Refining a minibinder against a bacterial MazF family protein

The target is a bacterial protein annotated as a MazF family transcriptional regulator.

Target sequence: MAAFGRASVVLVEFPFSDLSKTKLRPAVVLAQANQQDWFLCQITSNAGIDDKAIEIKDTDFVTGSLRQKSFARPDKIFTGHEVLINRRVGILRDDATSKLIEVVVSILRQK

Its site offers a strand open to backbone pairing, a helix bearing hydrophobic side chains, and a scattering of aromatic and charged residues. The binder is a 66-residue miniprotein.

Starting binder: MKKFYFFDLNGVEFLISADGDKKVRKEIDKLLSFLLDGEDAKELIKYLDEKFKSSSDKEIKKFFKA

Predicted starting complex, target first:
Amino acid sequence: MAAFGRASVVLVEFPFSDLSKTKLRPAVVLAQANQQDWFLCQITSNAGIDDKAIEIKDTDFVTGSLRQKSFARPDKIFTGHEVLINRRVGILRDDATSKLIEVVVSILRQK
Amino acid sequence: MKKFYFFDLNGVEFLISADGDKKVRKEIDKLLSFLLDGEDAKELIKYLDEKFKSSSDKEIKKFFKA
Repeated sequence: MAAFGRASVVLVEFPFSDLSKTKLRPAVVLAQANQQDWFLCQITSNAGIDDKAIEIKDTDFVTGSLRQKSFARPDKIFTGHEVLINRRVGILRDDATSKLIEVVVSILRQK
Repeated sequence: MKKFYFFDLNGVEFLISADGDKKVRKEIDKLLSFLLDGEDAKELIKYLDEKFKSSSDKEIKKFFKA
């Protein structure tokens, strides 16, 4: 039962080994890594944290939204096990997702 | 048991969950093949270390700070 895929915006639970409280973090699903793991792009509400950050506008969503002004960080990629993916909160338009992936690619190819 | 491995590849930071350091390269190869054509992916993979040290909780928390 796949509740999400490429272009999904999800909330991810991330437990730390020191038993600290988990915190839900938004992320964009870029691709499936294996049957249970997904490659995700970090989302932040802090515009000044990353000069490569790309604003995610309400018009970028096919469905759903984020509660506050949000930015995808194309230079922060991580894997998330599907058990840690709490829920999908939206789906981005394909052109928005493709633009994000193109920025990731352009960073990987620089110089 | 899966652990997290951090690395920076040409300015993109990765935090990858893998079942041991030997599988980290497999996970990255899959992602790079998805994002890039095969020649570009092979060139970037050459910069990866052959061994990876798993990330501490501090490094993981730093990766996720806003």

The binder's second strand pairs with target D75, I77 and T79, while its first helix lies near target A31 and F39 and its third near target F16 and F78. Every effect on binding described here is a computational judgment of a predicted interface, so neither structures nor outcomes are measured. Each round mutates the incumbent, the best binder so far. Residues belong to the binder unless marked as the target's.

1. I16H+I60W+K61W changes a strand isoleucine that rests on target F39 and T79, along with two third-helix residues beside target F16. Predicted binding is far weaker, and the starting design remains the incumbent. H16 hydrogen-bonds to target T79 but leaves target F39, the neighboring S17 loses its backbone hydrogen bond, and neither tryptophan finds a steady partner. A polar ring may disturb the strand pairing, although the bulky tryptophans could share the blame.

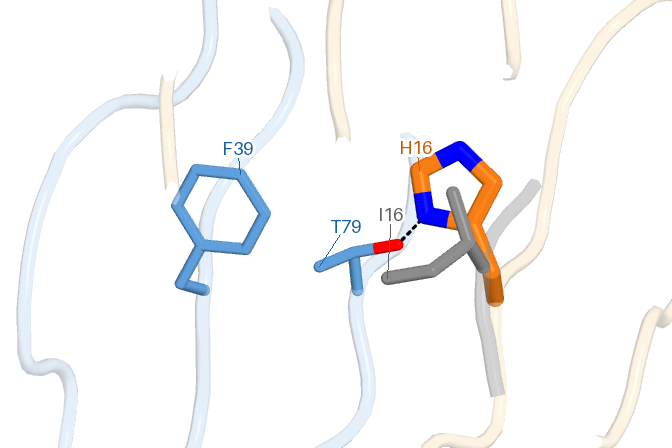
I16H near target F39 and T79, with the old side chain gray, the new one orange and target residues blue. Each close-up shows one of several predicted models, with close polar atoms joined by dashes; some don't hold up in repeat predictions, and the text doesn't count them.

2. K30R+D40E lengthens two side chains without changing their charge. K30, on the first helix, hydrogen-bonds to the backbone of target A33, and D40, on the second, forms a salt bridge with target R109. The variant scores above the incumbent and replaces it. Both interactions persist, and L36 gains contact with target L108. Longer reach may let the same partners meet more comfortably, but neither mutation is tested alone.

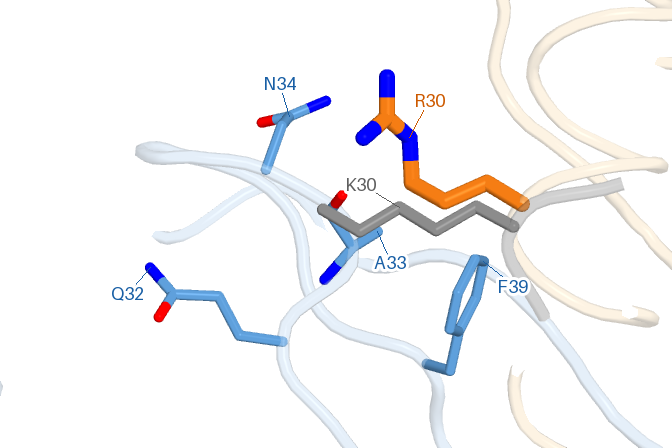
K30R beside target Q32, A33, N34 and F39.

3. E13Q+D57K replaces two acids: strand residue E13, which forms a salt bridge with target K76, and third-helix D57, which touches target F16 and hydrogen-bonds to target S17. The pair is expected to reduce affinity and is dropped. Q13 keeps the backbone pairing but offers target K76 only a hydrogen bond, while K57 shifts to target L19. Losing the charge pair is a plausible cost, mixed here with the charge reversal at position 57.

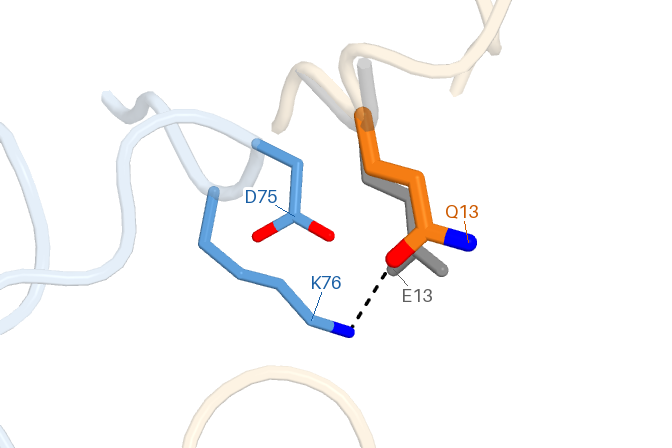
E13Q with target D75 and K76.

4. F4H+E27N+I60H alters first-strand F4, which leans on target F14, first-helix E27, which grazes target N34, and I60, which meets target F16. Predicted binding is about unchanged, so the incumbent stays. Neither histidine holds a contact, and K2 loses its salt bridge to target D37, but N27 hydrogen-bonds to target N34 and D37 and touches target F39. Gains may offset losses, or these contacts may matter little.

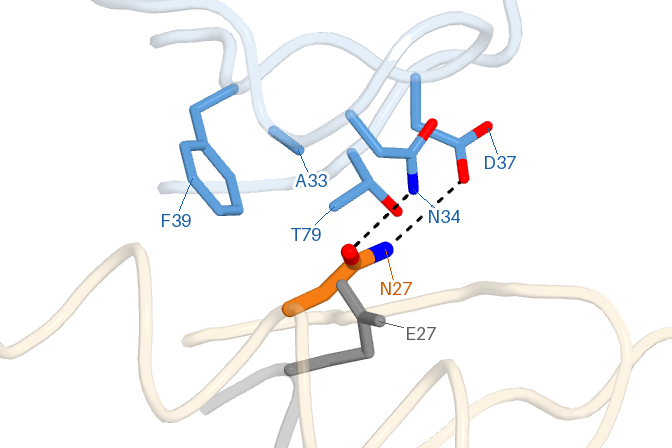
E27N among target A33, N34, D37, F39 and T79.

5. F63M+A66G acts near the C-terminus. F63 nestles against target K76 and F78, its backbone hydrogen-bonded to target Q42, while A66 only brushes target I49 and R73. This variant is predicted to bind more weakly and is set aside. M63 retains only target K76, and G66 has no lasting contact. A flexible methionine probably replaces the aromatic ring poorly, and glycine may also loosen the chain's end.

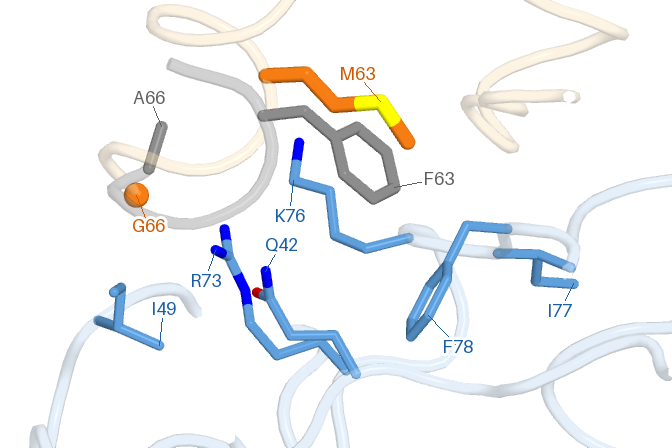
F63M+A66G with target Q42, I49, R73, K76, I77 and F78.

6. R30K+D57K+F63W restores lysine beside target A33, reverses the charge beside target F16 and S17, and enlarges the ring against target K76 and F78. It scores below the incumbent, which is retained. W63 still lies against the target strand, including target I77, but both lysines make only glancing contact, without their predecessors' hydrogen bonds. The backbone bond to target Q42 also disappears, so any of the three could contribute.

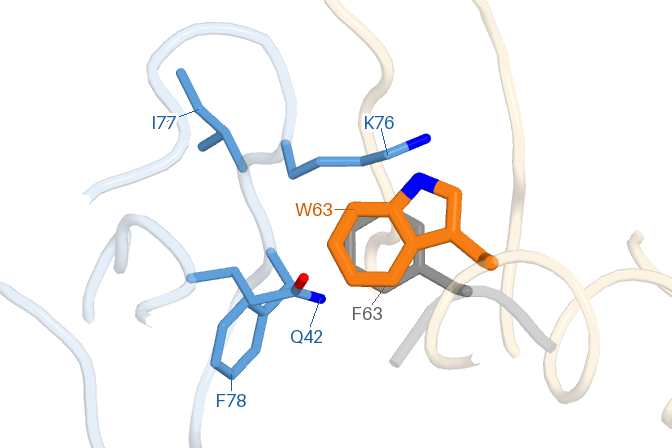
F63W beside target Q42, K76, I77 and F78.

7. S17T+F34H+D57E changes S17, whose backbone bonds to target T79, first-helix F34, which covers target L30 and A31, and D57 at the target's F16 loop. The result scores about level with the incumbent and is not kept. T17 preserves the backbone bond, whereas H34 and E57 have no steady partners. The lost contacts may be dispensable, or balanced by new ones such as I16 with target F39.

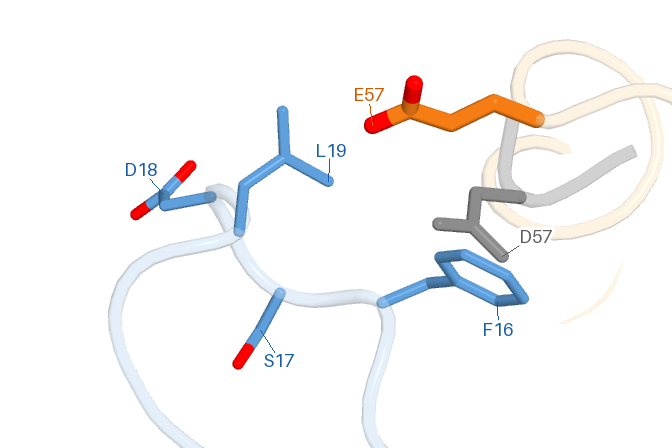
D57E near target F16, S17, D18 and L19.

8. F14I+E27D+K65N shrinks three side chains. Binder F14 sits on the paired strand against target I77 and L108, while E27 and third-helix K65 lightly touch target N34 and I49, respectively. Predicted binding is stronger, making this the incumbent. I14 only skims target I77, and N65 stays marginal. D27 meets target F39 despite approaching the like charge of target D37, K23 gains a salt bridge to that acid, and R30 bonds to the backbone of target Q32. A better-seated first helix may explain the gain, though no single mutation can claim it.

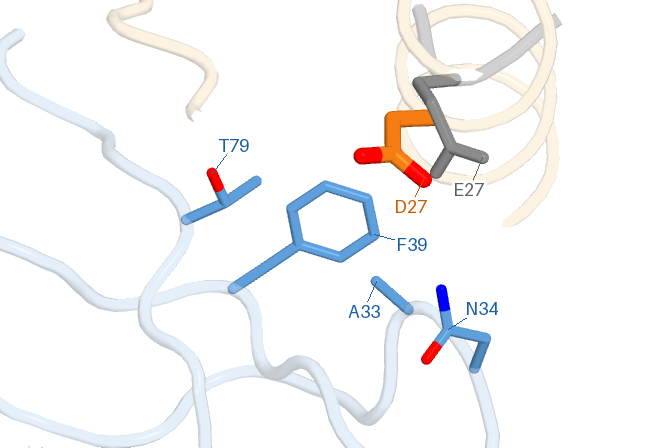
E27D with target A33, N34, F39 and T79.

9. I16P+A66E changes the strand residue lying against target T79 and the terminal residue, whose backbone now hydrogen-bonds to target R73. The variant scores far below the incumbent and is discarded. Its placement on the target is too uncertain for contacts to be read. Proline is the likelier cause, since it lacks an amide hydrogen and restricts the backbone in ways that commonly disrupt strands.

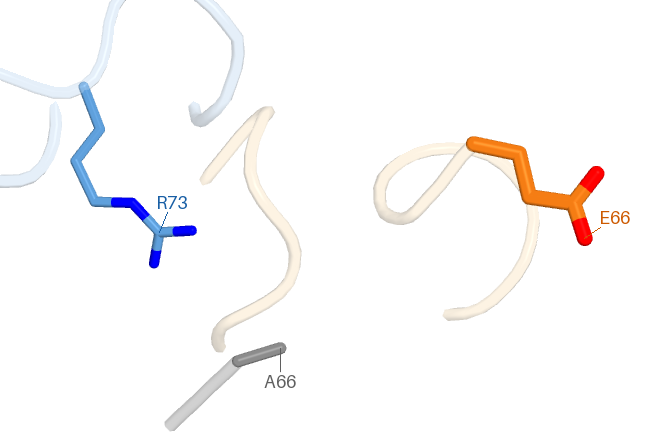
A66E near target R73, with the variant laid onto the earlier design's pose.

10. E50D+A66Q shortens a loop acid that has no stable contact with the target and puts glutamine at the terminus bonded to target R73. Together they are expected to enhance affinity, and both are carried forward. D50 still has no steady partner, and Q66 makes the same backbone bond as alanine. The contacts do not explain this gain.

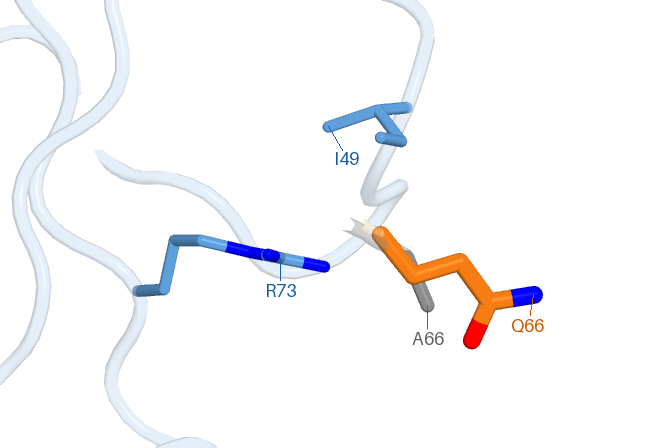
A66Q beside target I49 and R73.

11. E13Q+I16V neutralizes the partner of target K76 and trims a methyl group from the residue against target T79. Predicted binding is far weaker, and the incumbent holds. Q13 trades the salt bridge for a hydrogen bond, and V16 still touches target T79. Elsewhere, D27 and R30 leave target F39, and K2 loses target D37. Two conservative changes on the paired strand thus seem able to unsettle other parts of the interface.

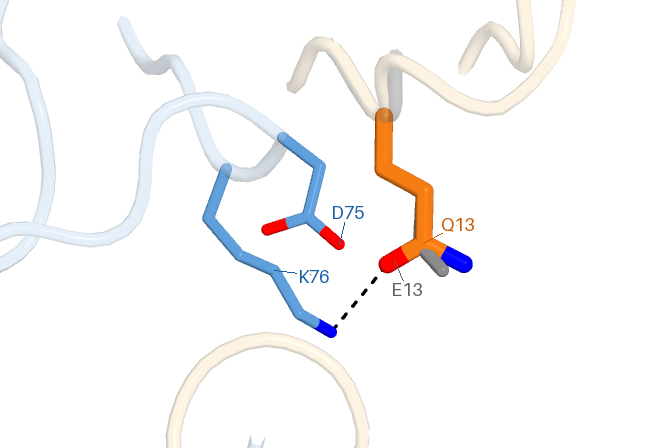
E13Q next to target D75 and K76.

12. S17N+D57K alters the strand residue bonded to target T79 and an aspartate that, in this incumbent, has no steady target partner. The variant is predicted to bind more weakly and is not adopted. N17 keeps the backbone bond, and K57 merely grazes target S17. These contacts offer no clear explanation, although D57K also appears in the weaker-scoring rounds 3 and 6.

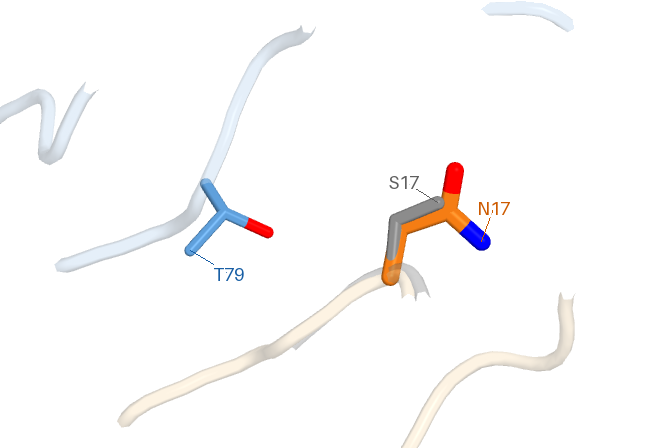
S17N with target T79.

13. E13Q+S17N+D57K repeats that pair and also removes the charge facing target K76. It scores far below the incumbent, which stays. N17 keeps its backbone bond, K57 brushes target L19, and Q13 again hydrogen-bonds to target K76 without a salt bridge. Only E13Q separates this variant from round 12, so the larger drop suggests that the negative charge itself matters, even with strand pairing intact.

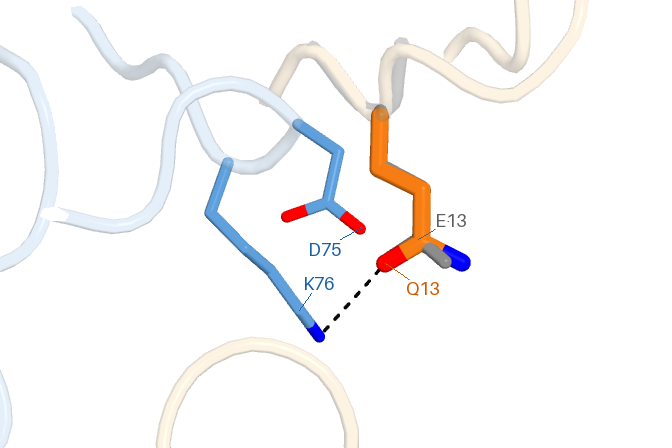
E13Q alongside target D75 and K76.

14. K2R+F34S swaps the N-terminal lysine that pairs with target D37 and removes the ring covering target L30, A31 and I101. The combination is expected to reduce affinity sharply and is rejected. R2 keeps the salt bridge, but S34 scarcely reaches target R6 and A31, and nearby R30 and L35 lose contacts too. Small, polar serine probably leaves the hydrophobic patch uncovered. Yet histidine loses its contacts in round 7 without a net penalty, so wider helix loosening or K2R may matter as well.

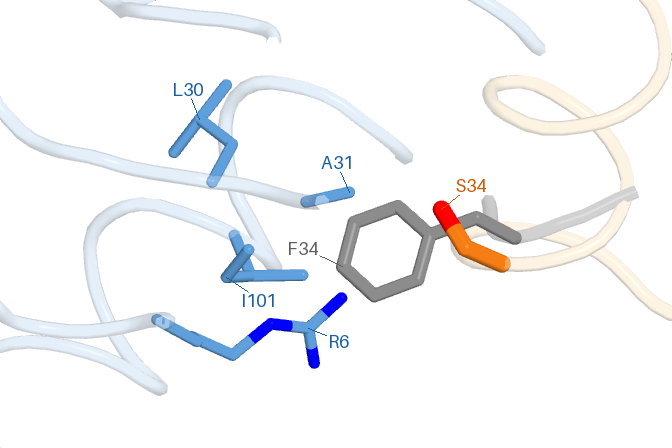
F34S with target R6, L30, A31 and I101.

15. K2R+I60V combines the same swap opposite target D37 with a smaller residue at position 60, which now lacks a steady contact. Predicted binding is weaker, leaving the incumbent in place. R2 holds the salt bridge and adds target H81, V60 stays unengaged, and D27 loses target F39. The cause is unclear, but the milder drop hints that F34S adds to the cost in round 14.

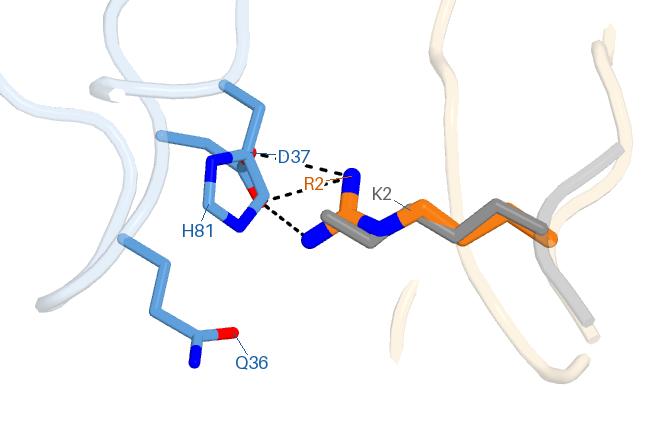
K2R near target Q36, D37 and H81.

16. F34M+L44I makes two hydrophobic swaps, one over target L30, A31 and I101, the other on the second helix at the fringe of target L108. Expected affinity is essentially the same, and the incumbent is kept. M34 holds only target A31, and I44 remains peripheral. A large nonpolar side chain seems an adequate substitute for the ring.

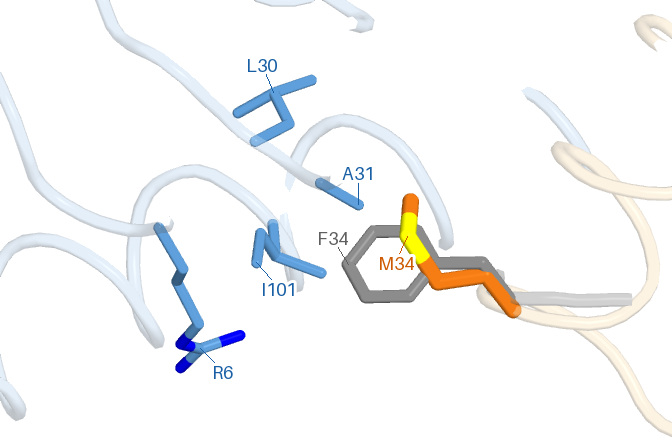
F34M among target R6, L30, A31 and I101.

17. L15K+F34L+L44R puts leucine over the same patch and introduces two positive charges. L15 pairs through its backbone with target I77 and T79, and L44 just reaches target L108. The variant is predicted to bind far more weakly and is dropped. K15 keeps the pairing and meets target F78, R44 bonds to the backbone of target L108, and L34 only skims target A31 and Q32. Charges beside hydrophobic residues may cost more in lost hydration than the new contacts repay, though the three effects cannot be separated.

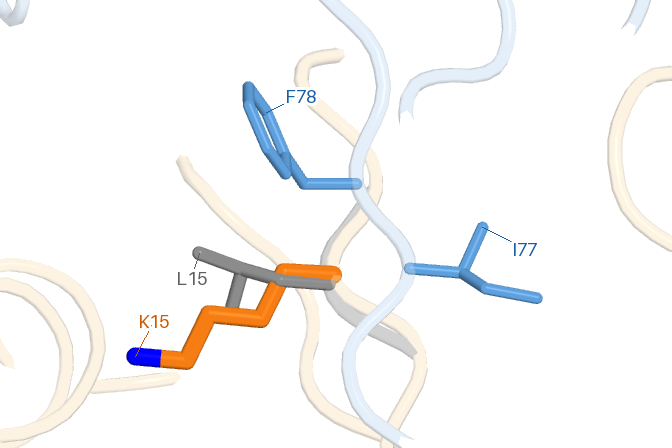
L15K beside target I77 and F78.

The best design overall comes from round 10 and carries F14I+E27D+K30R+D40E+E50D+K65N+A66Q. It scores far above the starting binder, and its interface is predicted with confidence.

Final binder: MKKFYFFDLNGVEILISADGDKKVRKDIDRLLSFLLDGEEAKELIKYLDDKFKSSSDKEIKKFFNQ

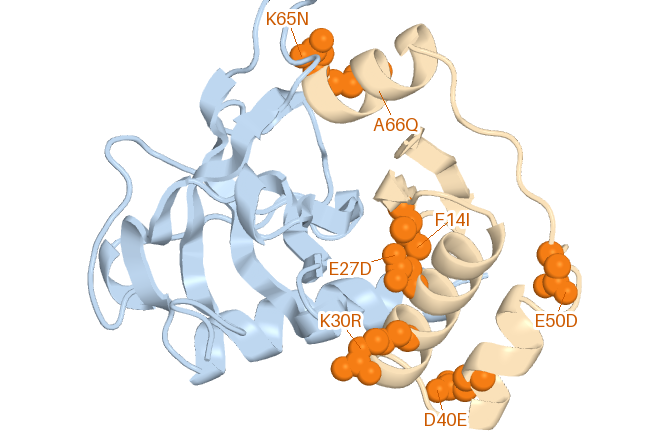
The final complex, with the target pale blue, the binder pale orange and side chains that differ from the start as orange spheres.

The predictions favor a binder built around an intact strand, with positions 13, 15 and 17 bonded through their backbones to target D75, I77 and T79. The best-supported side-chain preference is an acid at 13 facing target K76. Isoleucine at 16 and leucine at 15 also appear preferred, although their replacements always come with other mutations.

Around that strand, the predictions favor a large residue such as phenylalanine or methionine at 34 near target A31, and phenylalanine at 63 against target F78. V12, L31, L35, L36 and F64 supply further hydrophobic contact but are never varied. Arginine at 30, reaching the target backbone, and glutamate at 40, facing target R109, are favored as a pair. Changes to avoid, judging from the combinations that score poorly, are neutralizing 13, putting proline in the strand, shrinking 34 to serine, using arginine at 2, and adding positive charge at 15, 44 or 57.